# Shaping a minibinder against Helicobacter pylori adenine phosphoribosyltransferase

A leucine that offered its backbone for hydrogen bonding, just past a loop rich in proline and lysine, marked this site on adenine phosphoribosyltransferase from Helicobacter pylori. All structures and binding effects described here were inferred by computation, and none was measured.

Target sequence: MNETLKEELLQSIREVKDYPKKGILFKDITTLLNYPKLFNKLIDTLKKRYLALNIDFIVGIEARGFILGSALAYALGVGFVPVRKKGKLPAHTLSQSYSLEYGSDSIEIHSDAFRGIKGVRVVLIDDLLATGGTALASLELIKALQAECIEACFLIGLKELPGIQLLEERVKTFCLLEC

Starting minibinder, 69 residues: HNIRYKVHVTQWRDKRGRIRYVVEVEMTDDDGDSDIGIGKVTSSFDEALRIARRLSRDFGDVPIFFHRL

Predicted complex (target, then binder):
């Protein structure tokens, strides 16, 4: 992907300062998603990256990883598999915690997410890689289903935060944009 | 209708071996869809805790979670 496209994508992402309270920066990707030319270029870029890698499924983390992940899965002609907060998926699931202190959160994947097939090749996708907790927990779920995560893919990686470093220790990690 | 908030403080050791902290706010709607807002990155635990406690109060004494990577 050339530097001009990266700059266009970065400029399309709305940064909301002091939202919801003072001192917080929120990155809003809806202004990229609703821009047809850029959204198409984004998905085409990811398609070109993965088309030759024999990917069987795209695994998307709720909620914006569902948007990017389902679009990519369609573009590649492969299946889409969601990862959600505990209690949000019906039927039988596997759970993994990603909090270390009181009130830990859990995420889940369907126990039949890969149709009972072991050794499938998957890409994990989400919009933002910050501290990496949700992504790391998702990797554990994929491993528990005896699947191979070929790459963890993110629209935006935050260079000041530990997520990129932590994921790189476990899986090849691709951030389309680094801020 | 309602947004539930959680405050997260994450500790890690950077590439140079220094201890770092980041304060984040997790926002979850009634449907369970979550977003995260990024707050201050600092090397000071006391500063991270002050920010986290302020955010917790600002959202109505919401829980603070600590993560060590």
């Amino acid at each position: 992907m050339n530097e001009t496209l990266k700059e266009e994508l970065l400029q399309s992402i709305r940064e909301v300062k002091d939202y919801p309270k003072k001192g917080i920066l929120f990155k809003d990707i809806t202004t990229l998603l609703n821009y047809p030319k850029l959204f198409n270029k984004l998905i085409d870029t990811l398609k070109k990256r993965y088309l030759a890698l024999n990917i069987d499924f795209i695994v998307g983390i709720e909620a914006r990883g569902f948007i990017l992940g389902s679009a990519l899965a369609y573009a590649l002609g492969v299946g889409f598999v969601p990862v959600r907060k505990k209690g949000k998926l019906p039927a039988h699931t596997l759970s993994q915690s990603y909090s270390l202190e009181y009130g830990s959160d859990s995420i889940e994947i369907h126990s039949d997410a890969f149709r009972g097939i072991k050794g499938v090749r998957v890409v994990l996708i989400d919009d933002l890689l910050a501290t990496g907790g949700t992504a790391l927990a998702s990797l554990e779920l994929i491993k528990a289903l005896q699947a191979e995560c070929i790459e963890a893919c993110f629209l935006i990686g935050l260079k000041e935060l530990p997520g990129i470093q932590l994921l790189e220790e476990r899986v090849k990690t691709f951030c389309l944009l680094e801020c | 209708h309602n947004i539930r908030y959680k405050v997260h403080v994450t500790q890690w050791r950077d590439k140079r071996g220094r201890i770092r902290y980041v304060v984040e706010v997790e926002m979850t709607d009634d449907d369970g869809d979550s977003d995260i807002g990024i707050g201050k990155v600092t090397s000071s635990f006391d500063e991270a805790l002050r920010i986290a406690r302020r955010l917790s109060r600002d959202f109505g004494d919401v829980p603070i979670f600590f993560h060590r990577l």

That leucine, target L25, paired with binder I38 on strand 3. Binder helix 1 lay against the target loop from P20 to I24, while acidic binder side chains met target R64, R84 and K85. Each mutant was made from the template, meaning the best design so far, and compared with it. Below, residues belong to the binder unless assigned to the target.

1. H1R/G39A left predicted affinity about the same. Neither histidine nor arginine at position 1 held a steady contact, and loop position 39 only grazed target G23 and I24, with or without a methyl group. Nearby, I38 lost its packing on target L158 and L161 while V41 reached the latter. The starting design remained the template.

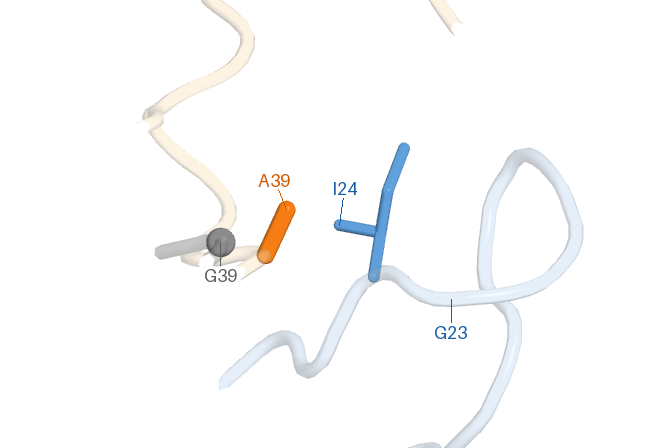
G39A beside target G23 and I24, with the old side chain in gray, the new one in orange and target residues in blue. Only one of the repeated predictions is pictured each time, with dashes for its possible hydrogen bonds; the description keeps to bonds found in a majority of the models.

2. V25I was neither favored nor disfavored by the calculation and was set aside. On strand 2, valine had rested on target I24, and the larger isoleucine also reached target P20. Elsewhere, the D31 backbone lost a hydrogen bond to target K88.

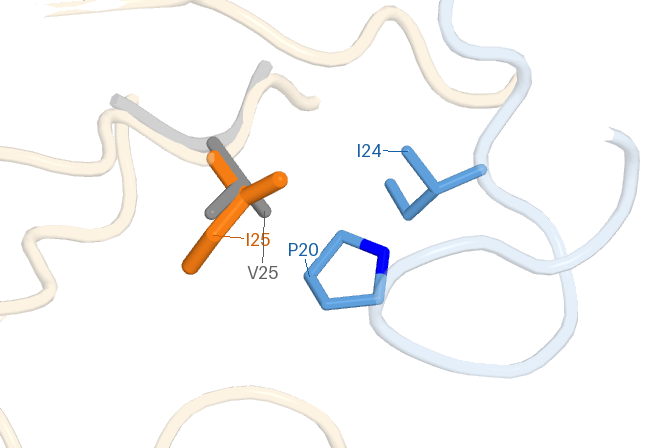
V25I with target P20 and I24.

3. S56A made no appreciable difference to predicted binding and was not kept. This helix 1 position had no steady target contact in either form, which probably explains why its hydroxyl was dispensable.

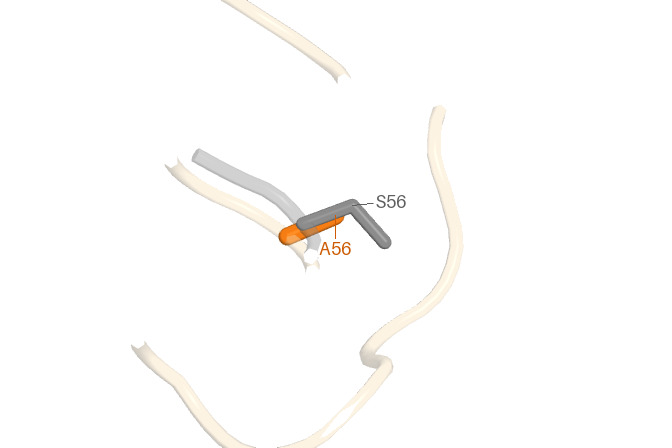
S56A, with no target residue near enough to draw.

4. With R54Q/L69E, predicted affinity held level and the template stood. Glutamine in helix 1 gave up the hydrogen bond from arginine to the backbone of target K22. At the C terminus, glutamate kept leucine's contact with target L166 and traded target P162 for T131.

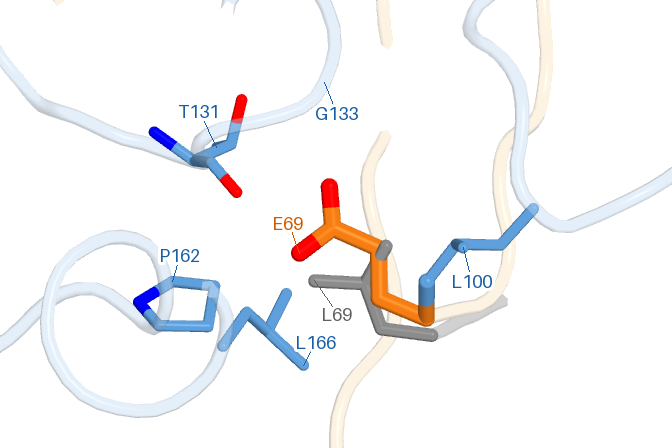
L69E among target L100, T131, P162 and L166.

5. The calculation was indifferent to D35E/R68E, so neither replacement was retained. On strand 3, the longer acid preserved the packing on target F26 and the salt bridge to target R64, and also lay against that arginine. Position 68 made no steady contact, while Y5 and K6 lost their contacts with target P20 and D105, respectively.

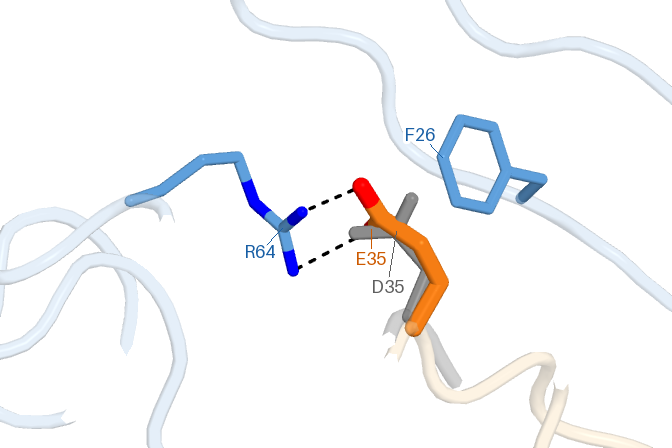
D35E with target F26 and R64.

6. F66M/L69Y was predicted neither to strengthen nor to weaken binding, and was dropped. Methionine on strand 4 only brushed target E101, where phenylalanine had packed. The terminal tyrosine stayed on target L166 and exchanged target P162 for L136.

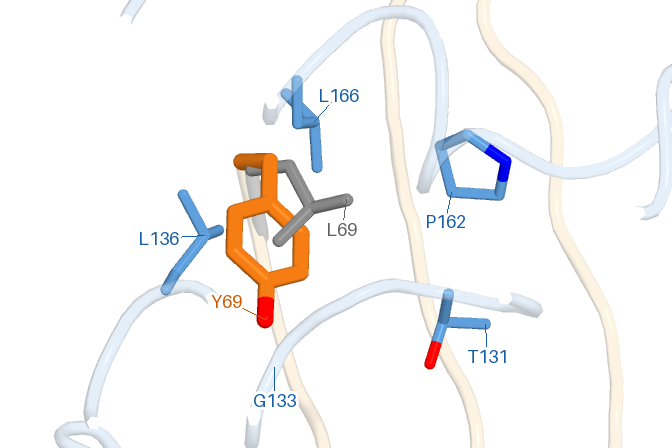
L69Y near target T131, L136, P162 and L166.

7. Predicted affinity hardly moved with I36S/F59E, leaving the template unchanged. Position 36 on strand 3 stayed at the fringe of target F26. In helix 1, glutamate lost phenylalanine's contact with target P20 but formed a salt bridge with target K21, so the gain and loss may have offset each other.

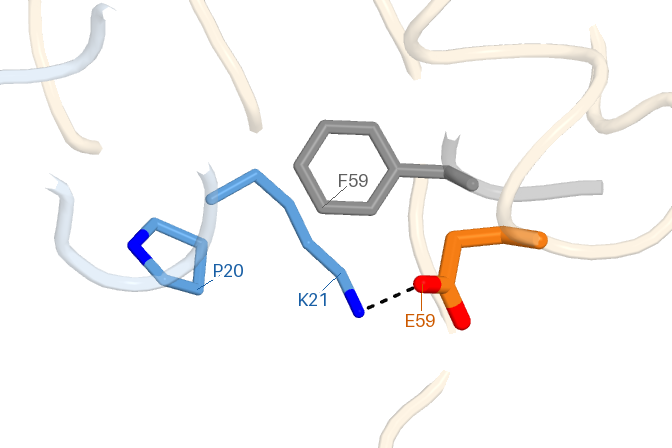
F59E with target P20 and K21.

8. I38V/D58E was favored by the calculation and became the template. Valine kept the backbone bond to target L25 and the packing on target L158 but released target L161. In helix 1, glutamate lay against target K21 as aspartate had. New contacts joined E24 to target T131, V25 to target P20 and L55 to target K21, suggesting a better overall fit, although neither replacement could be credited alone.

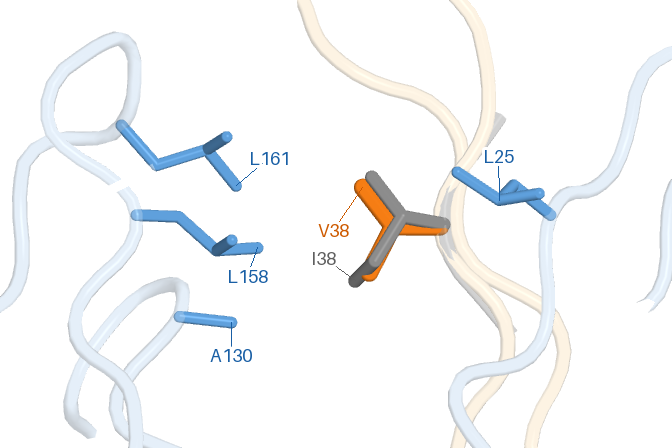
I38V with target L25, A130, L158 and L161.

9. Predicted affinity rose with F59L, which was carried forward. Leucine covered target P20 and K21 just as phenylalanine had, and M27 gained a contact with target Y19. A smaller side chain that remained nonpolar may have let the target loop settle closer, without giving up the proline contact as glutamate had.

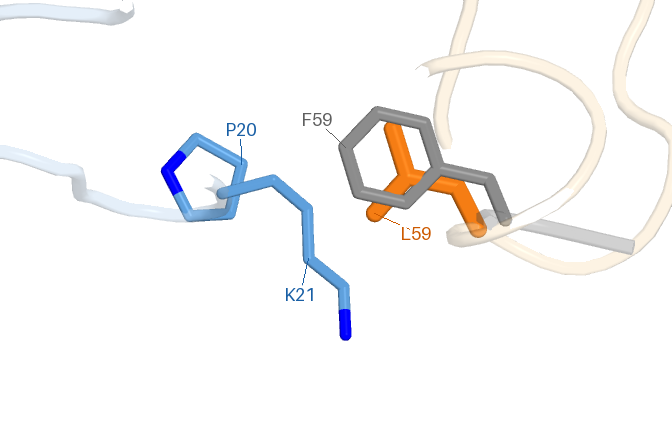
F59L against target P20 and K21.

10. E58N/H67M was predicted to weaken binding greatly and was discarded. Asparagine still touched target K21, and methionine on strand 4 still touched target L100, although R54 lost its bond to the backbone of target K22. Removing a negative charge beside a lysine may have hurt, but the contacts did not explain a loss this large.

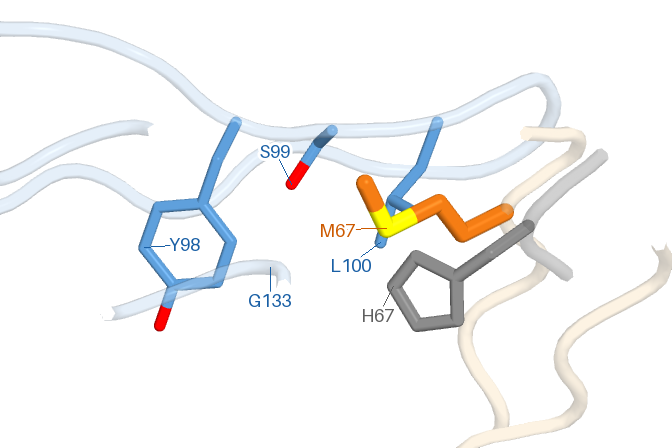
H67M near target Y98, S99 and L100.

11. R68I left predicted binding essentially unchanged and was not adopted. In this template, the strand 4 arginine formed a salt bridge with target E101. Isoleucine packed against target Y102 instead, while neighboring L69 came away from target P162 and L166.

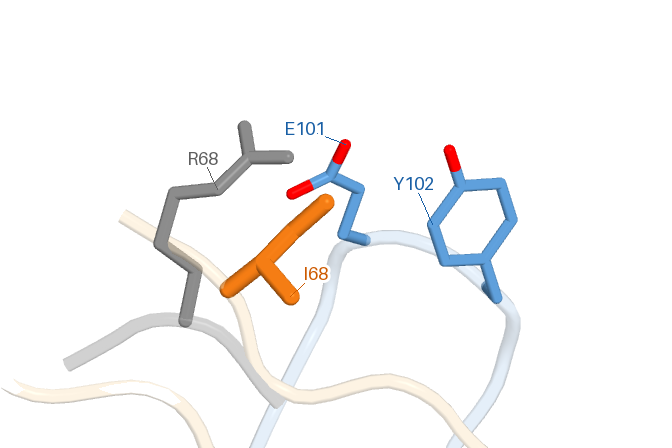
R68I with target E101 and Y102.

12. W12M/F66I was strongly disfavored by the calculation, and the template stayed. W12 on strand 1 had covered target L161 and P162, while F66 had paired with the backbone of target E101 and leaned on target Y102. The mutant could not be placed reliably on the target, so its contacts were unknown. Loss of broad aromatic surface was a plausible cause, but the two replacements could not be separated.

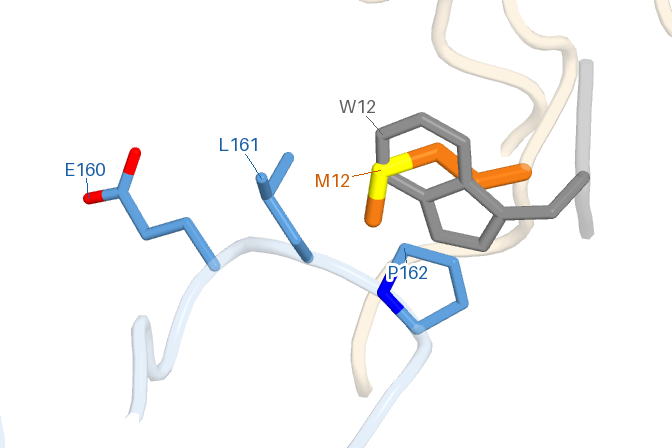
W12M with target E160, L161 and P162.

13. E24M was predicted to boost binding and entered the template. On strand 2, a hydrogen bond to target T131 gave way to packing against the same residue. I36 also reached target L128, and S34 bonded to target K85. Burying a carboxylate means stripping away tightly held water, so flexible, uncharged methionine may have occupied this spot at lower cost.

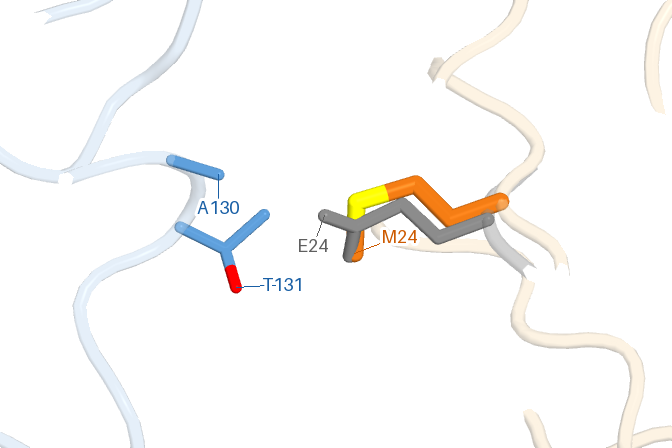
E24M beside target A130 and T131.

14. Predicted affinity fell sharply with V22M/D33Y, which was rejected. Position 22 on strand 2 remained on target L161. On strand 3, tyrosine packed against target A63, F66 and R84 but forfeited aspartate's salt bridges to target R84 and K88. Those bridges may have outweighed any repulsion from target E62. Added bulk at position 22 could also have contributed, and M24 lost its contact with target T131.

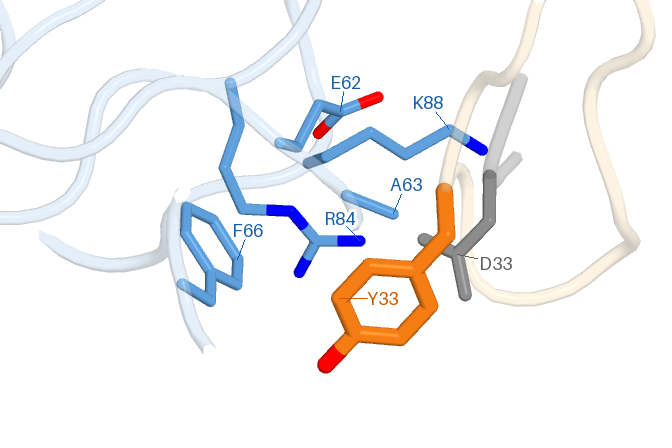
D33Y among target E62, A63, F66, R84 and K88.

15. K6R/L55A was predicted to diminish binding severely and went no further. Arginine on strand 1 preserved the salt bridge to target D105. Alanine in helix 1, however, lost leucine's packing on target K21 and I24, and R54 lost its hydrogen bond to target K22. The shortened side chain was the likelier cause, though it was not tested alone.

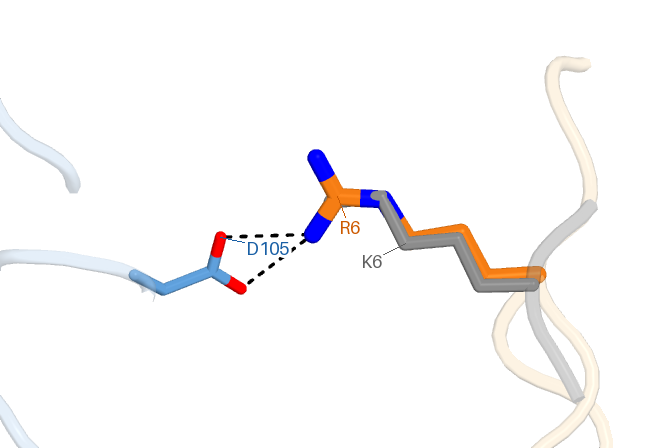
K6R with target D105.

16. The calculation heavily disfavored M27Y/D35E, and the template was retained. On strand 2, methionine had touched target Y19, P20 and F26, whereas the more rigid tyrosine missed the proline. Glutamate kept the salt bridge to target R64. Because D35E had been tolerated in mutant 5, suspicion fell on M27Y, although the template and accompanying replacement had differed there.

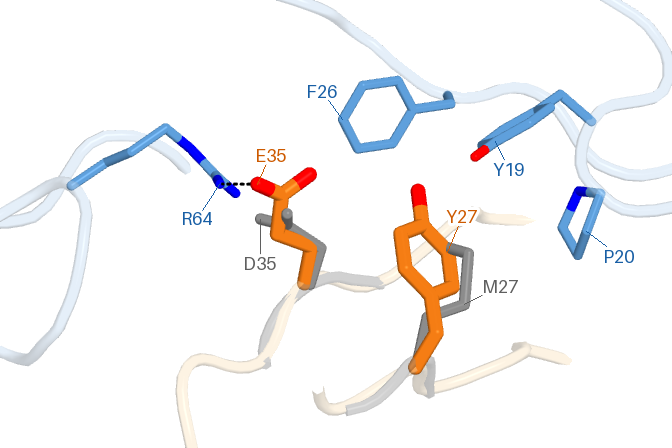
M27Y/D35E with target Y19, P20, F26 and R64.

17. I51L/L55V was predicted to strengthen binding and became the template. Both positions lay in helix 1. Leucine at 51 came into glancing contact with target K22, G23 and I24, where isoleucine had held none steadily. Valine kept the packing on target K21 and I24 that alanine had lost, and R54 now also rested on target K22. Together, the replacements may have seated the helix more snugly.

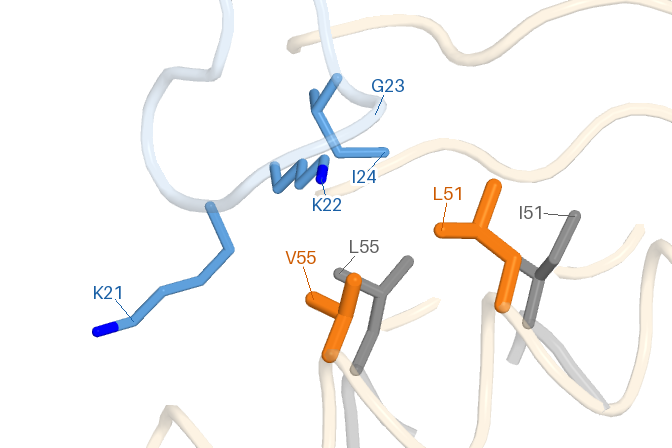
I51L/L55V along target K21, K22, G23 and I24.

Mutant 17 was the best design overall, carrying E24M/I38V/I51L/L55V/D58E/F59L. The calculation favored it by a wide margin over the start, and its interface was modelled with confidence.

Final sequence: HNIRYKVHVTQWRDKRGRIRYVVMVEMTDDDGDSDIGVGKVTSSFDEALRLARRVSRELGDVPIFFHRL

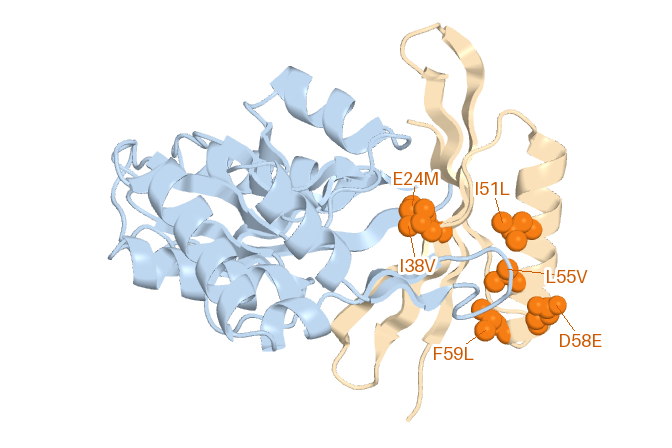
The final complex, with the target in pale blue, the binder in pale orange and the side chains that differ from the start as orange spheres.

The predictions favored a binder that paired position 38 with the backbone of target L25 and surrounded the neighboring target loop with medium-sized nonpolar side chains: V25, M27, V55 and L59. They also favored methionine over glutamate at position 24, against target T131. The best design kept W12 and V22 on target L161, along with acids at 26, 33, 35 and 58 facing target K85, K88, R64 and K21, respectively. Positions 1, 56, 68 and 69 tolerated the replacements tried, without predicted benefit.

The predictions argued against shrinking position 55 to alanine, placing tyrosine at 27 or 33, removing the charge at 58, or giving up the aromatic rings at 12 and 66 together. Each warning came from a double mutant, so the individual causes remained inferences.